# A nanobody against a general stress protein

The target is a general stress protein from Pseudomonadota: MATPTEMTAAFWKSIKSDRTVMLGLGTDREVHPRPMTALIEGDADGPVWFFTAVGTDLAESIRAPREAFFTLASKDHELFATVHGRITHDLDREMIDRLWNPFVAAWYEDGKDDPKLALLRFDVDTAQLWLNGSSLVAGVKAVLGVDPKRDYRDKVAKVRLDNRGSDARH

The starting nanobody, numbered sequentially like the target: QVQLQESGGGLVQAGGSLRLSCAASGSTSGIVSMGWYRQAPGKQRELVAVIILTEILYADSVKGRFTISRDNAKNTVYLQMDSLRPEDTAVYYCNAVVLGYSLEMYWGQGTQVTVSS

Predicted starting complex, target first:
């Protein structure tokens, strides 16, 4: 039986291993969700970071901290998630150095000083987690009004991932 | 947003066949389910067939006669309806469920299927 703590750990592990998420703004569909590479410092907890570019629809749609979400579907179908939080621009030079890697570097011809470089901080609040494809199937059956069988409740969790989003810049 | 467009409905004699198609467009990457419901006059809308991830479900009334399939490259779901009966007469609606801010349900406009005796 998976506890909320174990489900939270599986979530952070999946973020680090799969990295690609679908990022959306707000709770309506004002900006269509788009694939983004999710980056975290360390192994768990704390903000999720996204590199992007000045002038993109995504970057220009974030004028002040605003509500956002991202979804994750792991390649092995062992985890699905929708994650809610707030997103803002945060061009933190120390964080850029810590998150920098060859995949990020490929997008910026002038490296870390590229004038197009924008960095987004996603402060996680809550997430809905499904530990496997069968638990997501049960969730979809519930939405469709089909009588779900099997007890998948201990494989589905809504968790609070309150990192408080405090600015840790020193 | 996902938009769903049905096609393939029409008039057919009992014992005949029809193939319905539903193409999804828009933000389709989050689709986790596609399928078909139907509603006859004076009746509640009912599930006919659905694909949820890799699982397929059929209503008991259509098992063995209807086959649902999916073309992922085209974001299209099909309903092959064989051995049609007058009681299959209904408006058939395409349905999709998308994982986004939450699990969200989308409907097409419907296509009429009429089976004459």
């Amino acid at each position: 039986m998976a506890t909320p703590t174990e489900m939270t750990a599986a979530f952070w592990k999946s973020i680090k291993s799969d990295r690609t998420v679908m990022l959306g703004l707000g709770t309506d569909r004002e900006v269509h969700p788009r694939p983004m590479t999710a980056l975290i410092e360390g192994d768990a907890d704390g903000p999720v970071w996204f590199f992007t570019a000045v002038g993109t629809d995504l970057a220009e749609s974030i004028r002040a901290p605003r509500e956002a979400f991202f979804t994750l579907a792991s390649k092995d179908h062992e985890l699905f998630a929708t994650v809610h939080g707030r997103i803002t621009h945060d061009l933190d030079r120390e964080m850029i150095d810590r998150l920098w890697n060859p995949f990020v570097a490929a997008w910026y011809e002038d490296g870390k000083d590229d004038p197009k470089l924008a960095l987004l901080r996603f402060d996680v609040d809550t997430a809905q987690l499904w530990l496997n494809g069968s638990s997501l199937v049960a969730g979809v059956k519930a939405v469709l009004g089909v009588d779900p069988k099997r007890d998948y409740r201990d494989k589905v969790a809504k968790v609070r991932l309150d990192n408080r989003g405090s600015d840790a810049r020193h | 947003q996902v938009q769903l467009q049905e096609s393939g409905g029409g008039l057919v004699q009992a014992g005949g066949s029809l193939r319905l198609s539903c193409a999804a467009s828009g933000s389709t990457s989050g689709i986790v389910s596609m399928g078909w419901y139907r509603q006859a006059p004076g009746k509640q809308r009912e599930l006919v067939a659905v694909i949820i991830l890799t699982e397929i479900l059929y209503a008991d009334s259509v098992k063995g006669r209807f086959t649902i399939s999916r073309d992922n490259a085209k974001n299209t779901v099909y309903l092959q309806m064989d051995s049609l009966r007058p009681e299959d007469t209904a408006v058939y609606y395409c349905n999709a469920v998308v994982l986004g801010y939450s699990l969200e349900m989308y409907w097409g406009q419907g296509t009429q299927v009429t089976v004459s005796s």

Every structure and binding outcome here is computed, and none has been measured.

## CDR1 and CDR2

The first trial makes a change to the binder, p.Ser27Tyr, and the predicted outcome is improved binding. In CDR1, Ser27 offers only a hydrogen bond to target His32. Tyrosine keeps one through its backbone, rests against target Met22 and Pro33, and hydrogen-bonds to Thr71. A ring with a polar tip probably suits this mixed surface. The variant becomes the reference, the best design so far, on which the next trial builds.

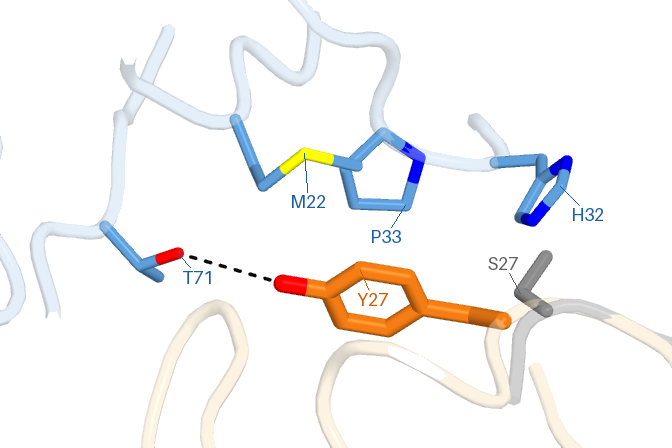
The p.Ser27Tyr site with target Met22, His32, Pro33 and Thr71, showing the old side chain in gray, the new in orange and target residues in blue. These views use one predicted model apiece and draw its polar contacts as dashes; the text counts only contacts that most of the models share.

Judged against the reference, p.Glu55Arg confers essentially no change in predicted binding. This CDR2 position trades a salt bridge with target Lys141 for a hydrogen bond to Ser134 and contact with Val137. The exchange may roughly balance, and Glu55 stays.

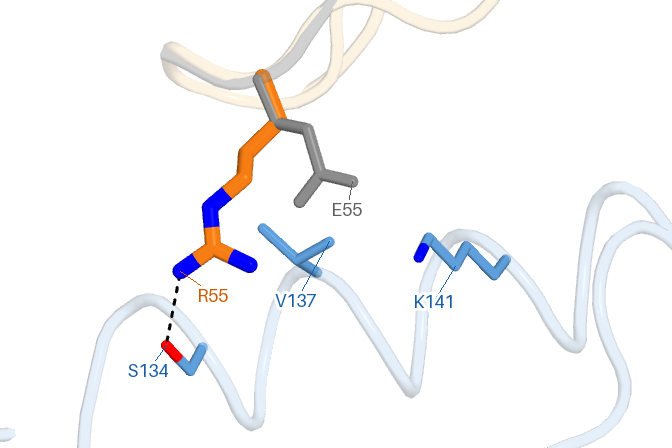
The p.Glu55Arg site with target Ser134, Val137 and Lys141.

## CDR3 and its CDR1 neighbors

The binder with p.Tyr27Ser+p.Tyr101Arg is predicted to be much weaker than the reference. The pair removes the CDR1 ring and a CDR3 ring that lies against target Thr27, Phe69 and His84. No reliable binding arrangement emerges, so new contacts cannot be read or blame divided. Both tyrosines stay.

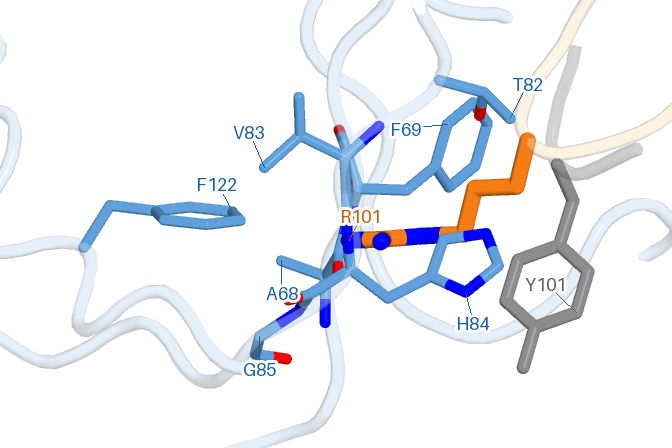
The p.Tyr101Arg site, with the variant overlaid on the earlier design's pose, near target Phe69, Thr82, His84 and their neighbors.

Placed in the reference, p.Ser29Ala+p.Glu104Asn seems favorable to predicted binding. Binder position 29 only grazes target Met22 before and after, and neither residue at 104 holds a lasting contact. Binder Leu99 newly meets target Thr82, but the contacts do little to explain the gain. Both mutations enter the reference.

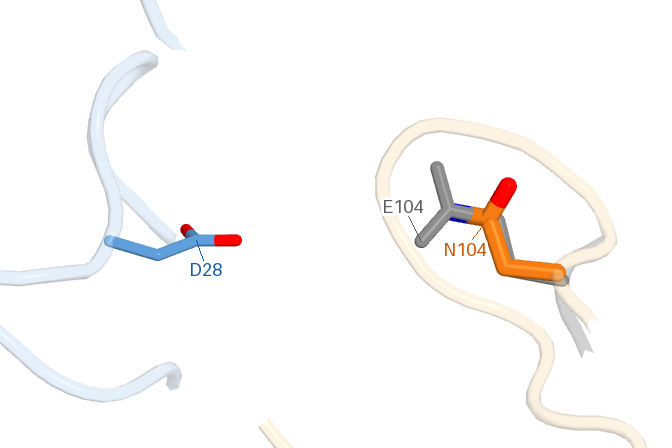
The p.Glu104Asn site with target Asp28.

What p.Gly100Arg does to predicted binding is reduce it. The CDR3 backbone still hydrogen-bonds to target Thr82, and arginine adds contact with Pro33 and Phe69 and a hydrogen bond to the Val31 backbone. Binder Ile52, however, loses target Lys141. More contacts need not help: the loop may depend on glycine's small size or flexibility. Gly100 stays.

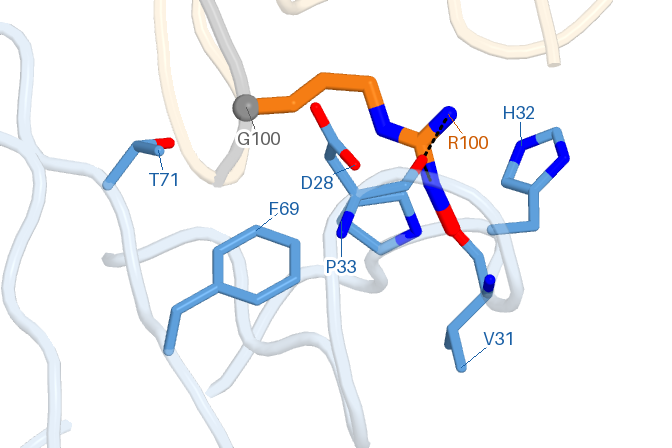
The p.Gly100Arg site with target Val31, Pro33, Phe69 and their neighbors.

The next change is p.Val97Leu, and the predicted outcome is a steep decline. Val97 in CDR3 fits against Val140, Val143 and Leu144 of the target helix. Leucine loses Leu144, while binder Leu53 and Leu103 also give up helix contacts. The longer side chain may prop the surfaces apart, so valine is kept.

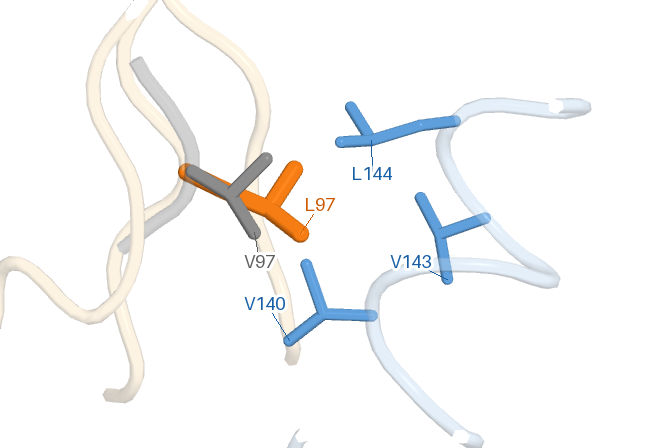
The p.Val97Leu site with target Val140, Val143 and Leu144.

## CDR3 between the target's loop and helix

Against the reference, p.Asn104Trp+p.Met105Gln confers improved predicted binding. Where asparagine has no stable partner, tryptophan spreads across target Asp28, Arg29 and Phe69. Gln105 keeps methionine's contact with target Val143, drops Leu144 and hydrogen-bonds to Arg29 through its backbone. The binder's Gln1 also gains backbone hydrogen bonds with target Arg29 and Val31. Together the mutations appear to secure this target loop, and both join the reference.

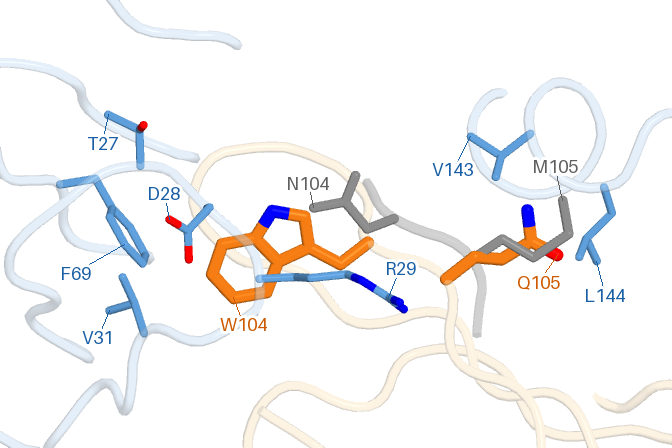
The p.Asn104Trp+p.Met105Gln sites with target Asp28, Arg29, Phe69, Val143 and their neighbors.

With p.Trp104Arg, the binder is predicted to be weaker than the reference. Arginine finds no lasting partner, even with target Asp28 nearby, and binder Gln1 loses its hold on the loop. Because Gln105 is unchanged, this trial shows that tryptophan itself contributes, probably through its broad, flat surface. It stays.

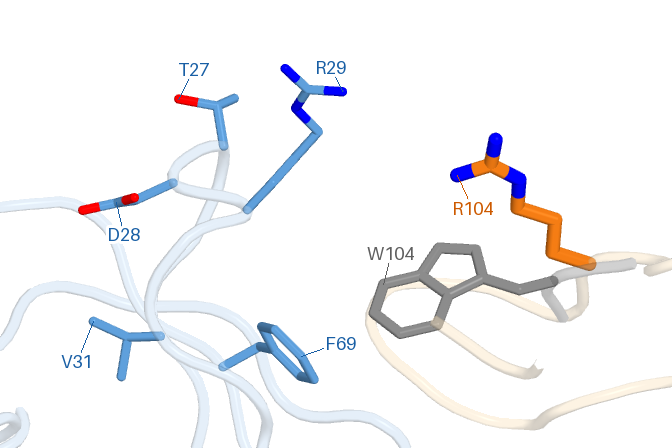
The p.Trp104Arg site with target Asp28, Arg29, Phe69 and their neighbors.

In the reference, p.Asn95Arg+p.Tyr106Lys seems strongly unfavorable to predicted binding. Asn95 only skims target Leu144, whereas arginine lies against it and hydrogen-bonds to the backbone of Val143 and Leu144. But lysine merely brushes target Glu30, giving up tyrosine's contact and hydrogen bond with Arg29, and binder Gln1 lets go of the loop. Those losses may outweigh the gains, though neither mutation is tested alone. Neither is kept.

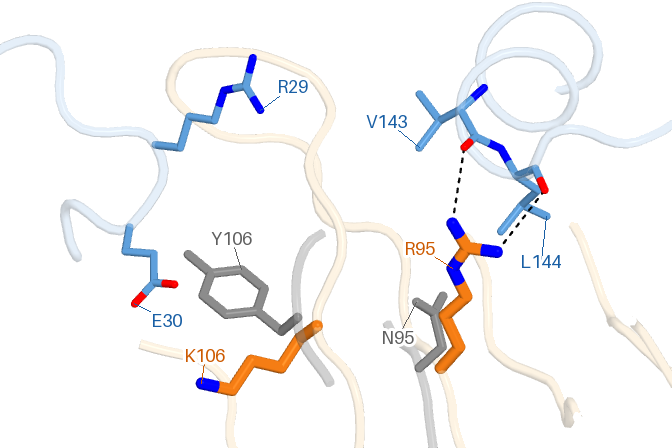
The p.Asn95Arg+p.Tyr106Lys sites with target Arg29, Glu30, Val143 and Leu144.

## The face of the helix

The effect of p.Val50Phe on predicted binding is to improve it. Valine in CDR2 hardly reaches target Leu144. Phenylalanine settles against it, and the binder's framework Tyr37 gains contact with it too. Unlike position 97, this site seems to have room for more hydrophobic bulk. The variant becomes the reference.

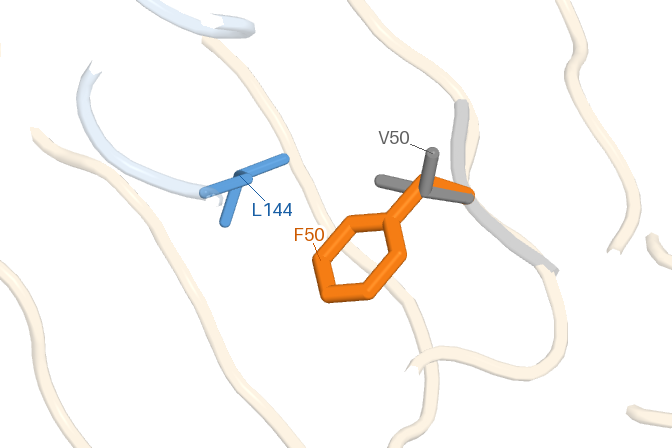
The p.Val50Phe site with target Leu144.

The following trial introduces p.Ser33Asn+p.Leu103Met, and predicted binding declines. Asn33 in CDR1 meets target Val140 more fully than serine does. Met103 keeps leucine's contacts with target Trp130, Gly139, Val140 and Val143 and adds Leu136. Meanwhile, binder Leu53 loses target Phe80 and Gln105 loses Val143. A polar amide against valine or a more flexible chain at 103 could be costly, but the trial cannot separate them. Both are set aside.

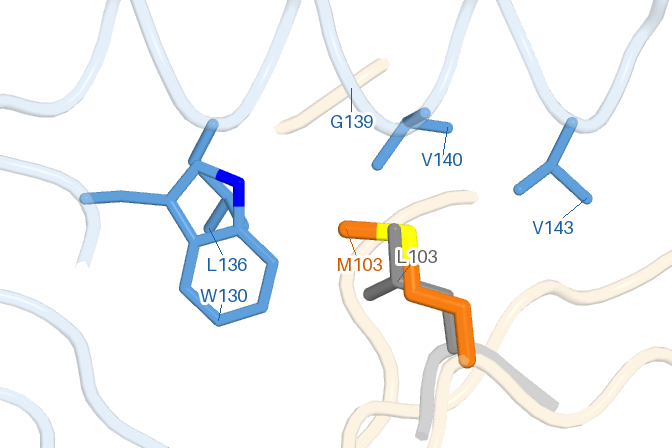
The p.Leu103Met site with target Trp130, Leu136, Gly139, Val140 and Val143.

## Around the loop and strands

Compared with the reference, p.Tyr27Leu+p.Tyr106Asp confers greatly diminished predicted binding. Leu27 retains only target Pro33, losing Met22, His32 and the Thr71 hydrogen bond. Asp106 forms a salt bridge with target Arg29 in place of tyrosine's contacts, and binder Trp104 loses target Phe69. The new charge pair apparently cannot offset the combined losses, and the reference stands.

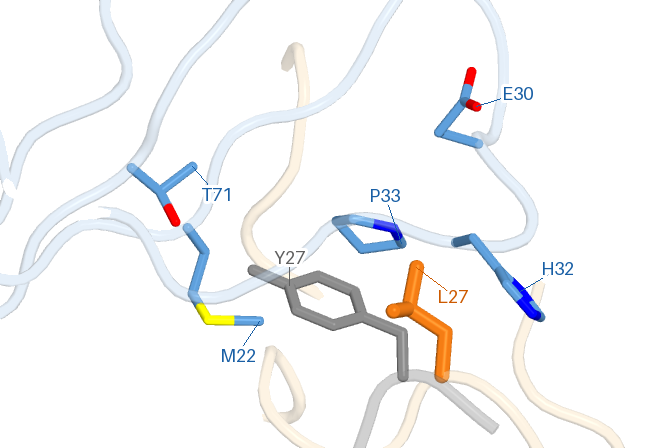
The p.Tyr27Leu site with target Met22, Glu30, His32, Pro33 and Thr71.

A binder carrying p.Tyr101Gly is expected to be weaker than the reference. Its backbone hydrogen bonds to target Thr82 and His84 survive, but the ring's contacts with Thr27, Phe69 and His84 vanish. The side chain therefore seems to add to what the backbone provides, and Tyr101 remains.

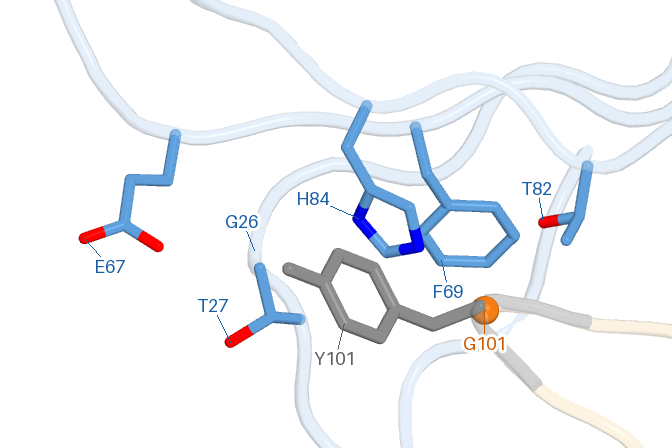
The p.Tyr101Gly site with target Thr27, Phe69, Thr82, His84 and their neighbors.

Introduced together, p.Glu55Leu+p.Trp104Leu appear highly unfavorable to predicted binding. They remove the partner of target Lys141 and the ring covering Asp28, Arg29 and Phe69, and the complex can no longer be modelled with confidence. Earlier single mutations make position 104 the likelier cause, although leucine is not tested alone at either site. The pair is dropped.

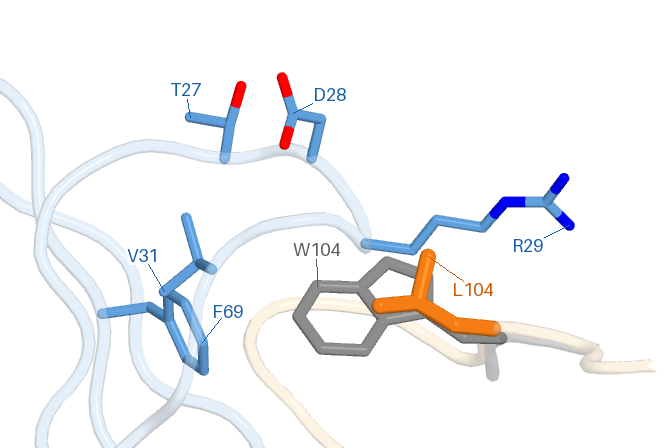
The p.Trp104Leu site, with the variant overlaid on the earlier design's pose, near target Asp28, Arg29, Phe69 and their neighbors.

What p.Trp104Glu does to predicted binding is reduce it sharply. Restoring the starting glutamate leaves this position without a stable contact, and binder Gln1, Tyr27 and Leu53 each lose ground on the target. Neither charge replaces the ring, and glutamate may also be repelled by target Asp28. Trp104 is retained.

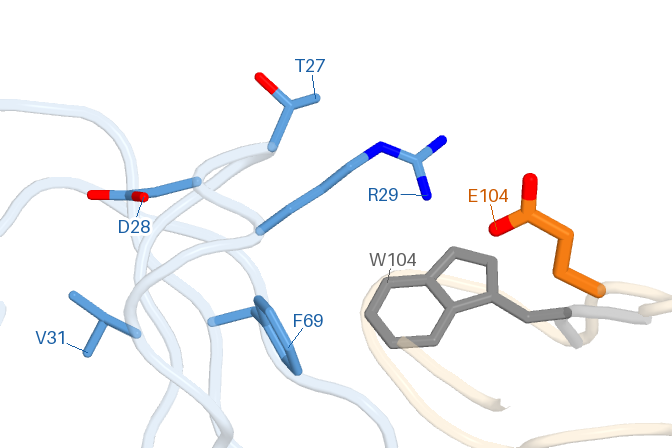
The p.Trp104Glu site with target Asp28, Arg29, Phe69 and their neighbors.

Another trial applies p.Tyr27Ser+p.Trp104Glu, and the predicted outcome is a large decline. Ser27 reaches only target His32, Glu104 just grazes Arg29, and binder Gln1 and Gln105 lose hydrogen bonds to the loop. This agrees with the separate trials favoring each ring, and the reference is unchanged.

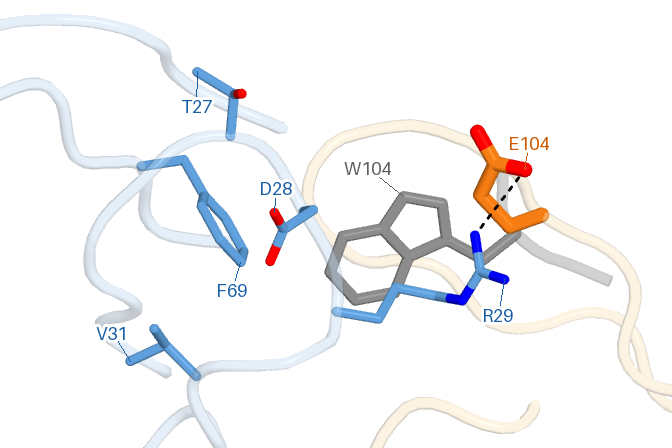
The p.Trp104Glu site in the double variant, with target Asp28, Arg29, Phe69 and their neighbors.

## The whole interface

The best design carries p.Ser27Tyr+p.Ser29Ala+p.Val50Phe+p.Glu104Trp+p.Met105Gln. It is predicted to bind far better than the starting nanobody, with a confidently modelled interface.

Its sequence is: QVQLQESGGGLVQAGGSLRLSCAASGYTAGIVSMGWYRQAPGKQRELVAFIILTEILYADSVKGRFTISRDNAKNTVYLQMDSLRPEDTAVYYCNAVVLGYSLWQYWGQGTQVTVSS

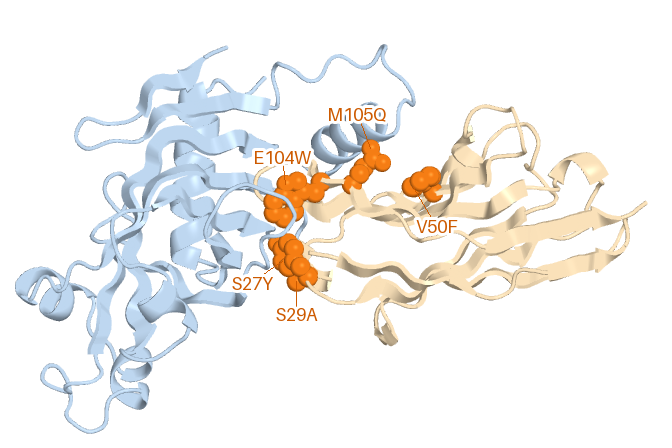
The final complex, with the target in pale blue, the binder in pale orange and side chains that differ from the start as orange spheres.

Along the target's loop and strands, the predictions favor aromatic side chains on the binder: Tyr27 against Met22, Pro33 and Thr71, Tyr101 against Phe69 and His84, and Trp104 across Asp28, Arg29 and Phe69. Binder Tyr106 also looks worth keeping beside target Arg29, though it is only changed in pairs. Backbone hydrogen bonds complete this side, from binder Gly100 and Tyr101 to the strand and from Gln1 and Gln105 to the loop.

Against the target helix, the predictions favor hydrophobic side chains sized to the space, with a large phenylalanine at binder position 50 and a compact valine at 97. Binder Ile52, Leu53 and Leu103 cover much of the remaining helix face, while position 55 accepts glutamate or arginine.

The predictions argue against leucine at 97, arginine at 100, either charge at 104 and stripping away the aromatic rings. They also discourage pursuing an extra hydrogen bond or salt bridge at the cost of neighboring contacts.